A nanobody against an aromatic sheet flanked by charge

This site, on a membrane-binding protein from Alphaproteobacteria, posed a mixed chemical problem. Its strands presented tyrosines, phenylalanines and tryptophans, with lysines and acidic residues close by, so a binder had to cover broad rings while accommodating charge.

The target sequence was: MNRLTPILLTTLLCLTSSIALGETVSTSDLEKRSGIIYKKKSNIPFTGSVKGSSVDGYFFKKTYKNGQVAGPYESYHKNGQLWFRGSFKNGKYEGRWESYYSDGRLNHQYTGTYKNGEKISD

The starting nanobody, numbered sequentially along its chain, was: QVKLEESGGGSVQAGGSLRLSCAASGHTSRMTFMGWFRQVPGKEREGVARIMVGGGNTWYADSVRDRFTISQDNAKNTVYLQMNSLKLEDTAIYYCTLTDLVDEEWPHSDGVWGQGTQVTVSS

Folding the sequences together gives this model.
């Protein structure tokens, strides 16, 4: 029975839509123009995720919407331990953020609730 | 908002040591990296060393690894760059910088910058 074709098309469309709306690229695929993030050779502000390692050697995934950082963020120490987890809204820290040292202890300085880029409670 | 106060620097003979300091004021609640870039006149800025404030992770350019040490005193919101075994090619203007997770992909161009401190190494 050919009912698998609709499932495959739906799955492909979901993957294509996810890639088109939330594709994952590397930092080298992007550039900043007047404060807005674009894919190189594109005039459409980037929406999607960036996976990479920083110059500091930690790994991260950061989400952009219309060329501004917005949505989930995660990063990891070189040893794979979670470093930061949280989200951005309109280019600023927003909501619950967690931070850990490389040995897994909670980093109380950065862990807390954020609003409009500023920590408002622990 | 955030202000960086730089100190240290000066002239030293090759093989000598210097220590730079950079104190941040007006900022306590953001996920921040502090560190130094340097610039030789007529050339582009290059990263030297960075530290995640409160987190302790450090990064060094290959040209300074094992000679320079970045450290922090969180009680004073201050970072230090200990520069040992200085070479002629370390002569540059050293700029303290502060950036955060928002700008981590472009550490060369974004963030808060100090006024710069001259380091001169002579033979």
């Amino acid at each position: 029975m050919n009912r698998l074709t609709p499932i495959l098309l739906t799955t492909l469309l979901c993957l294509t839509s996810s890639i088109a709306l939330g594709e994952t690229v590397s930092t080298s695929d992007l550039e900043k123009r007047s404060g807005i993030i674009y894919k190189k050779k594109s005039n459409i502000p980037f929406t999607g995720s960036v996976k990479g390692s920083s110059v500091d050697g930690y790994f991260f995934k950061k989400t952009y919407k219309n060329g501004q950082v917005a949505g989930p963020y995660e990063s990891y120490h070189k040893n794979g331990q979670l470093w930061f987890r949280g989200s951005f809204k309109n280019g600023k820290y927003e909501g619950r953020w967690e931070s850990y040292y490389s040995d897994g202890r909670l980093n109380h300085q950065y862990t807390g609730t954020y609003k409009n880029g500023e920590k408002i409670s622990d | 908002q955030v202000k960086l106060e730089e100190s240290g620097g000066g002239s030293v003979q090759a093989g000598g040591s210097l220590r730079l300091s950079c104190a941040a004021s007006g900022h306590t609640s953001r996920m921040t990296f502090m560190g130094w870039f340097r610039q030789v006149p007529g050339k582009e800025r290059e990263g030297v060393a960075r530290i995640m404030v409160g987190g302790g992770n450090t990064w060094y350019a290959d040209s300074v690894r094992d000679r320079f040490t970045i450290s922090q005193d969180n009680a004073k919101n201050t970072v230090y760059l200990q520069m040992n075994s200085l070479k002629l090619e370390d002569t540059a203007i050293y700029y303290c910088t502060l950036t955060d997770l928002v700008d981590e992909e472009w550490p060369h161009s974004d963030g808060v910058w100090g006024q710069g401190t001259q380091v001169t190494v002579s033979s």

All structures and outcomes were computed, with effects on binding inferred from the modelled interfaces and never measured. Each mutant was built on, and compared with, the best design so far, called the working design.

The Phe33Asp mutant seemed, by prediction, to bind far less strongly than the working design. The binder's CDR1 phenylalanine had rested against target Tyr58 and Trp83, and the mutant could not be placed reliably. Putting a carboxylate near target Asp56 probably added repulsion to the loss of the ring.

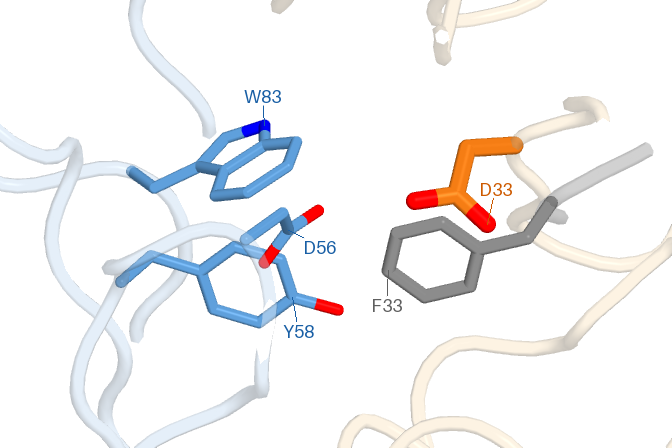
Phe33Asp beside target Asp56, Tyr58 and Trp83, with the old side chain gray, the new one orange and target residues blue. Each close-up shows one of several predicted models, with close polar atoms joined by dashes; the text goes by what most predictions agree on, which may be fewer bonds.

Arg30Ser in CDR1 with Gly55Pro in CDR2 left predicted binding about as it was. Serine kept the arginine's contact with target Tyr93, while proline packed against target Asn107 and Tyr110. Lost hydrogen bonds to target Glu118 and His77 may have offset that packing.

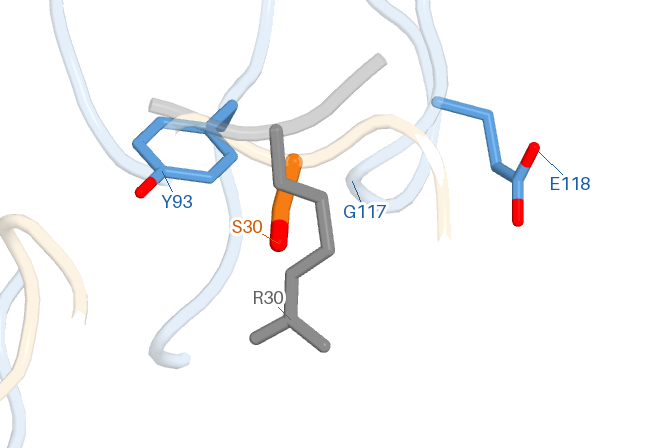
Arg30Ser with target Tyr93, Gly117 and Glu118.

As for Phe33Leu, modelled binding was essentially unaffected. Leucine only grazed target Tyr58 and lost Trp83, so the aromatic packing at this position appeared dispensable.

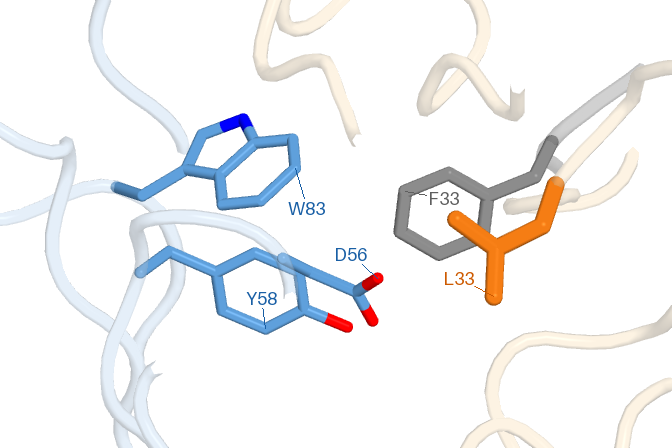
Phe33Leu near target Asp56, Tyr58 and Trp83.

Arg50Lys with Leu101Val raised the possibility of a large loss in predicted affinity, and gave no dependable pose. In CDR2, Arg50 had formed a salt bridge with target Asp56. In CDR3, Leu101 had nestled among target Tyr73, Phe84, Tyr93 and Trp97. Lysine preserved the charge, so the shorter valine was the likelier cause, though the pair could not settle this.

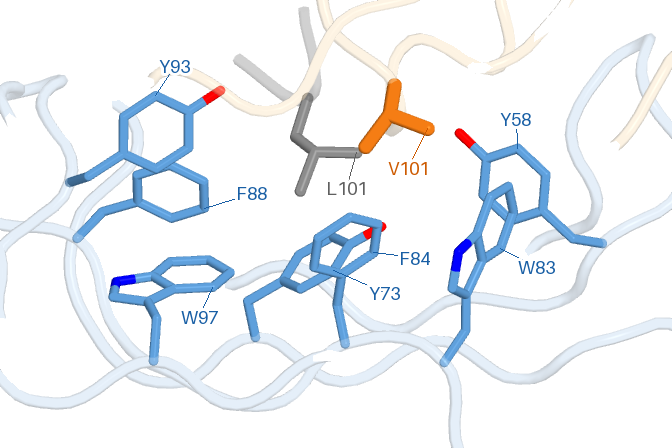
Leu101Val, overlaid on the earlier pose, among target Tyr73, Phe84, Tyr93, Trp97 and neighbouring rings.

Taken together, Asp100Glu and Leu101Gly appeared to disfavor predicted binding severely, again leaving the pose uncertain. Glutamate lengthened a side chain that had lain against target Tyr93. Glycine removed the leucine side chain altogether, plausibly emptying the aromatic pocket and loosening CDR3.

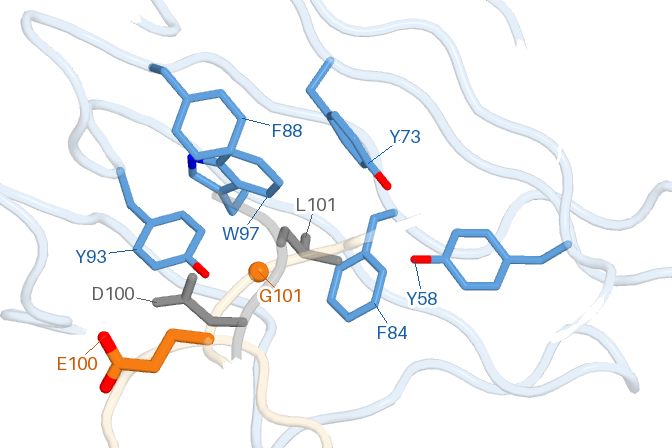
Leu101Gly and Asp100Glu, overlaid on the earlier pose, near target Tyr73, Phe84, Tyr93 and Trp97.

With Met31Ile and Thr58Gly, the modelled complex seemed about as tightly bound. Isoleucine retained methionine's packing on target Phe84, Tyr93, Trp97 and Tyr110, losing Tyr114, which suggested that another aliphatic residue could serve this patch. The CDR2 threonine had only brushed target Asp56, and glycine made no lasting contact.

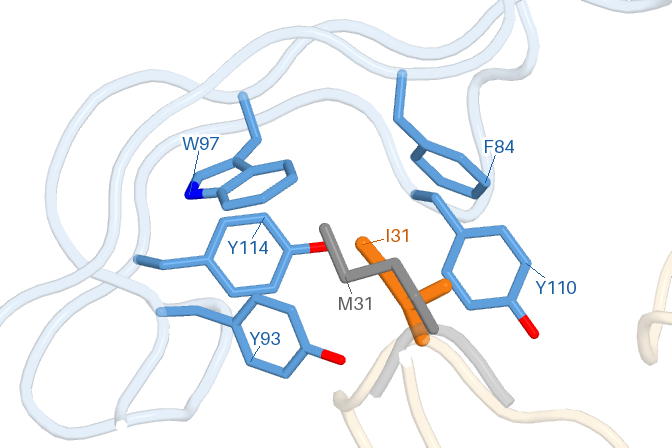
Met31Ile against target Phe84, Tyr93, Trp97, Tyr110 and Tyr114.

The Phe33Val mutant was predicted to bind less strongly than the working design. Valine lost target Tyr58 and Trp83, and binder Leu101 lost its backbone hydrogen bond to target Lys62. Since leucine had been tolerated, valine's shorter reach or beta branching may have mattered.

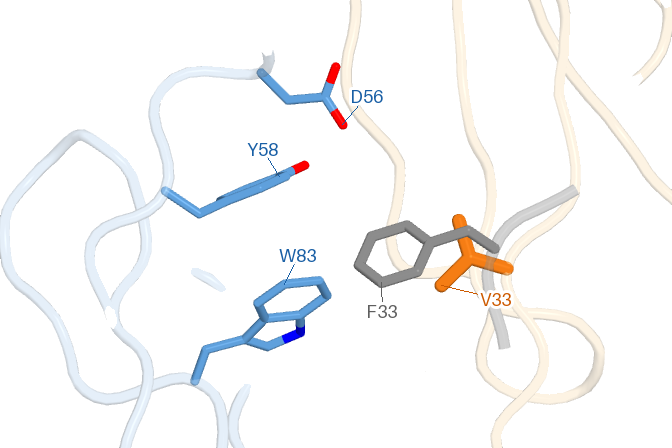
Phe33Val near target Asp56, Tyr58 and Trp83.

Leu101Phe with Glu105Thr, both in CDR3, weakened predicted binding. Phenylalanine kept target Tyr73 and Phe84 but lost Tyr93, Trp97 and leucine's backbone hydrogen bonds, perhaps being too bulky to seat fully. Threonine gave up glutamate's salt bridge with target Lys62 and hydrogen bond to Tyr64. Either change could have been responsible.

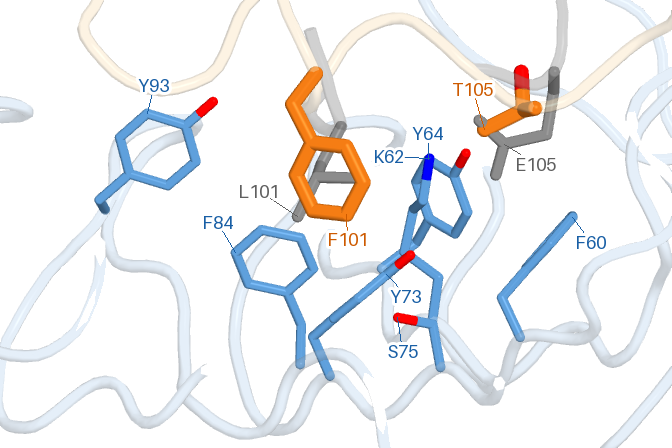
Leu101Phe and Glu105Thr with target Phe60, Lys62, Tyr64, Tyr73, Phe84 and Tyr93.

In the case of Glu105Tyr, computed binding hardly moved. Tyrosine lost the salt bridge but preserved packing on target Thr27, Phe60 and Lys62, and both packed against and hydrogen-bonded to Tyr64. Reach and a polar tip apparently could stand in for charge.

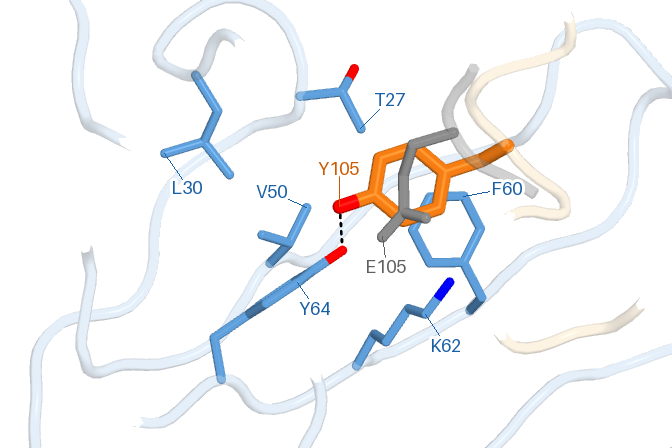
Glu105Tyr among target Thr27, Phe60, Lys62 and Tyr64.

Phe33Arg with Pro107Arg pointed to a possible gain in predicted affinity, and both were carried forward. Arg33 still packed on target Tyr58 and added a salt bridge with Asp56, the opposite electrostatic situation to aspartate's. In CDR3, where proline had made no steady contact, Arg107 lay against target Lys32 despite their like charges. The salt bridge was the more persuasive explanation, but neither substitution was tested alone.

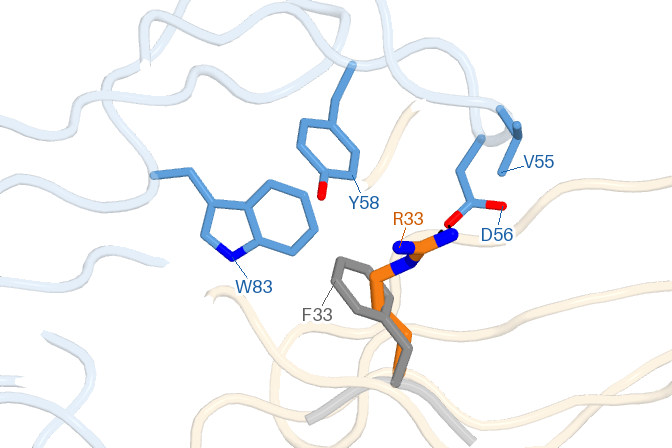
Phe33Arg with target Val55, Asp56, Tyr58 and Trp83.

Taken as a pair, Ser29Gly and Arg30Leu appeared to favor modelled binding, and joined the working design. Position 29 made only glancing contacts before and after. Arginine had packed on target Tyr93 alone, whereas leucine settled among Phe84, Tyr93, Trp97, Tyr110 and Tyr114. The pose shifted, and binder Met31 ceded that patch, hydrogen-bonding through its backbone to target Tyr110 instead. Leucine plausibly suited these rings, and glycine's flexibility may have helped CDR1 rearrange.

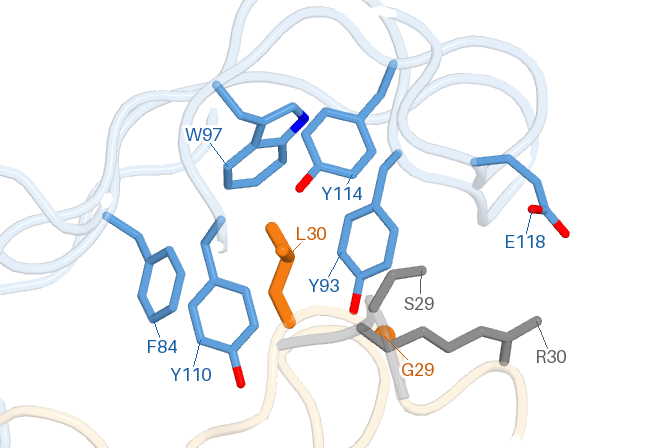
Arg30Leu and Ser29Gly with target Phe84, Tyr93, Trp97, Tyr110, Tyr114 and Glu118.

With Thr32Leu and Gly54Phe, the predicted complex seemed far more loosely bound. Leucine added target Tyr58 to threonine's contact with Trp83, and phenylalanine reached His77, Trp83, Tyr101 and Asn107. However, the glycine's backbone hydrogen bond with target Ser102 disappeared, as did one between binder Glu105 and target Val55. The added bulk may have prevented close backbone approach.

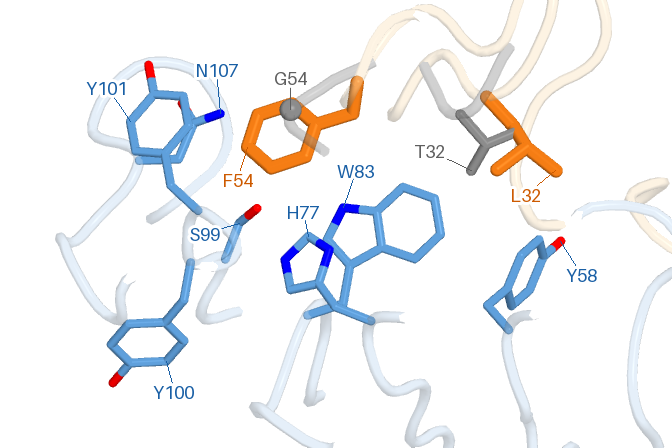
Gly54Phe and Thr32Leu near target Tyr58, His77, Trp83, Tyr101 and Asn107.

The binder's Leu30Val mutant seemed, in the model, to bind about as strongly as the working design. Valine reached only target Tyr93 and Tyr114, but the pose shifted and binder Met31 returned to target Phe84, Tyr93 and Trp97. Either CDR1 position apparently could fill this patch.

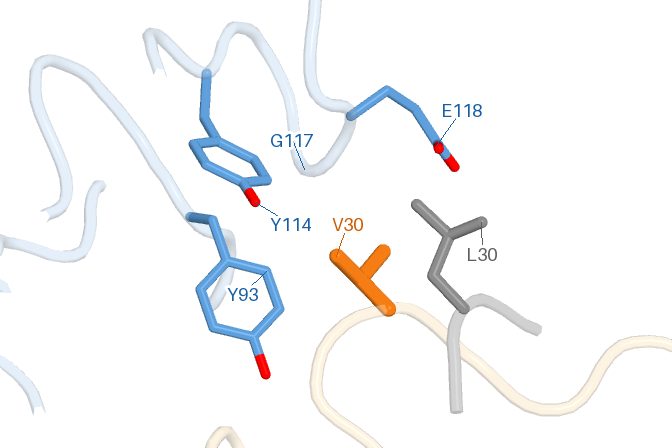
Leu30Val, with the old binder overlaid on the new pose, near target Tyr93, Tyr114, Gly117 and Glu118.

Glu104Asp in CDR3 strengthened predicted binding and was kept. By this stage glutamate only skimmed target Lys62 and Tyr73, whereas aspartate packed against target Lys32 and formed a salt bridge with it. Binder Glu105 also gained contacts with target Tyr58 and Tyr73, although binder His108 lost hydrogen bonds. The shorter side chain probably placed the same charge more usefully.

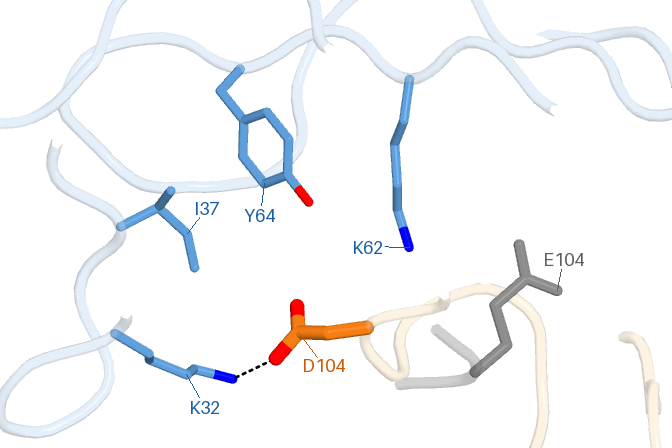
Glu104Asp, with the old binder overlaid on the new pose, beside target Lys32, Ile37, Lys62 and Tyr64.

For Arg50Lys alone, expected binding was about unchanged. Lysine preserved the salt bridge with target Asp56, so charge seemed sufficient. This cast further suspicion on Leu101Val in the earlier pair, although the background had since changed.

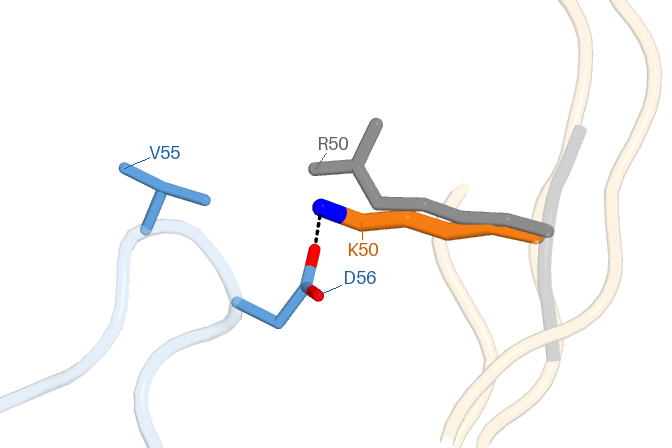
Arg50Lys beside target Val55 and Asp56.

Thr32Ser with Trp106Phe signalled a possible steep drop in predicted affinity. Serine lost threonine's contact with target Trp83. In CDR3, phenylalanine retained target Thr27, Leu30, Glu31 and Ile37, but lost Phe60 and, having no indole NH, the hydrogen bond to Tyr64. The pose shifted, and both trimmed side chains may have contributed.

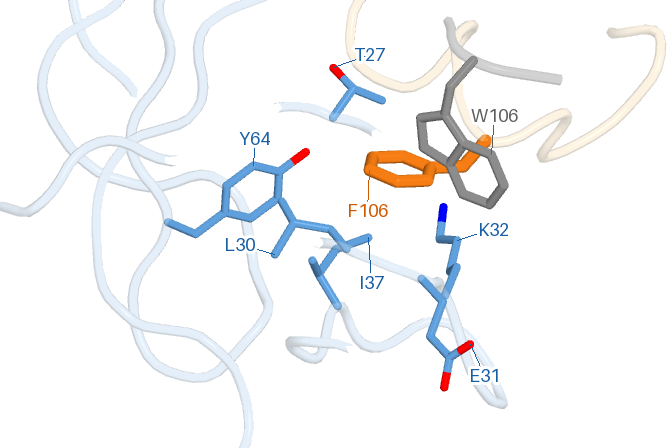
Trp106Phe, with the old binder overlaid on the new pose, among target Thr27, Leu30, Glu31, Lys32, Ile37 and Tyr64.

In combination, the binder's Leu30Gln and Thr32Ser appeared to disfavor computed binding. Glutamine kept target Tyr93 and Tyr114 and hydrogen-bonded to Glu118, while Met31 moved back onto the aromatic patch, much as with valine. Serine again lost target Trp83. That made Thr32Ser a suspect, though glutamine's polarity could also have been the cause.

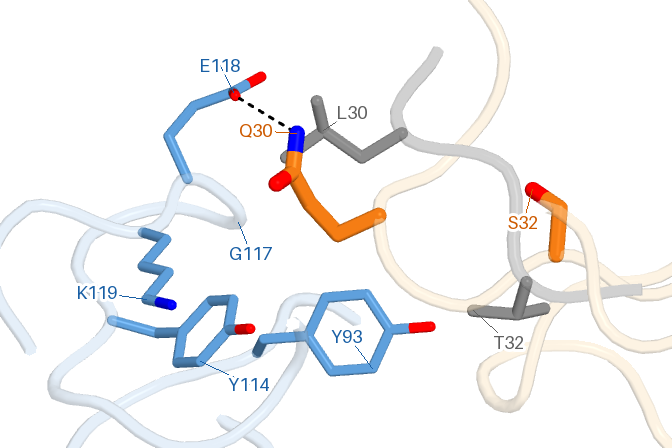
Leu30Gln and Thr32Ser, with the old binder overlaid on the new pose, near target Tyr93, Tyr114 and Glu118.

The best design overall carried Ser29Gly, Arg30Leu, Phe33Arg, Glu104Asp and Pro107Arg. It had a confidently modelled interface and was predicted to bind far better than the starting nanobody.

Its sequence was: QVKLEESGGGSVQAGGSLRLSCAASGHTGLMTRMGWFRQVPGKEREGVARIMVGGGNTWYADSVRDRFTISQDNAKNTVYLQMNSLKLEDTAIYYCTLTDLVDDEWRHSDGVWGQGTQVTVSS

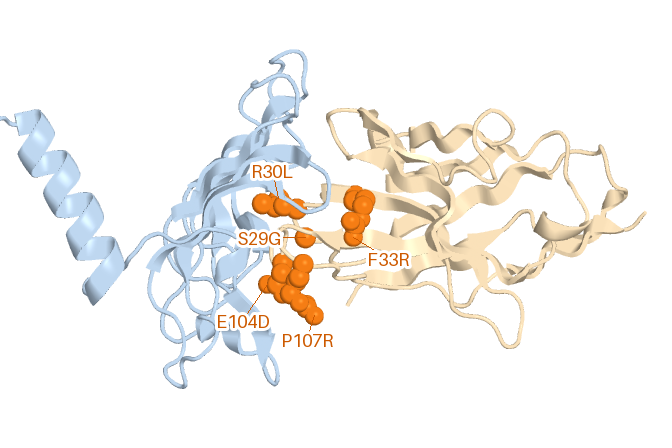
The final complex, with the target pale blue, the binder pale orange and side chains differing from the start as orange spheres.

The predictions favored aliphatic side chains on the target's rings: leucine at binder position 30, or a hydrophobic residue at 31, against Phe84, Tyr93, Trp97 and Tyr110, and leucine at 101 beside Tyr73. Around these they favored complementary charge, with arginine at 33 and either arginine or lysine at 50 facing target Asp56, and aspartate at 104 facing target Lys32. Binder position 105 appeared to want a long side chain with a polar tip, and Trp106 suited the surface around target Ile37, Phe60 and Tyr64.

The clearest things to avoid were aspartate or valine at binder position 33. On the weaker evidence of paired substitutions, the predictions also argued against replacing the binder's Leu101 or Thr32, shrinking its Trp106, or adding bulk at its Gly54.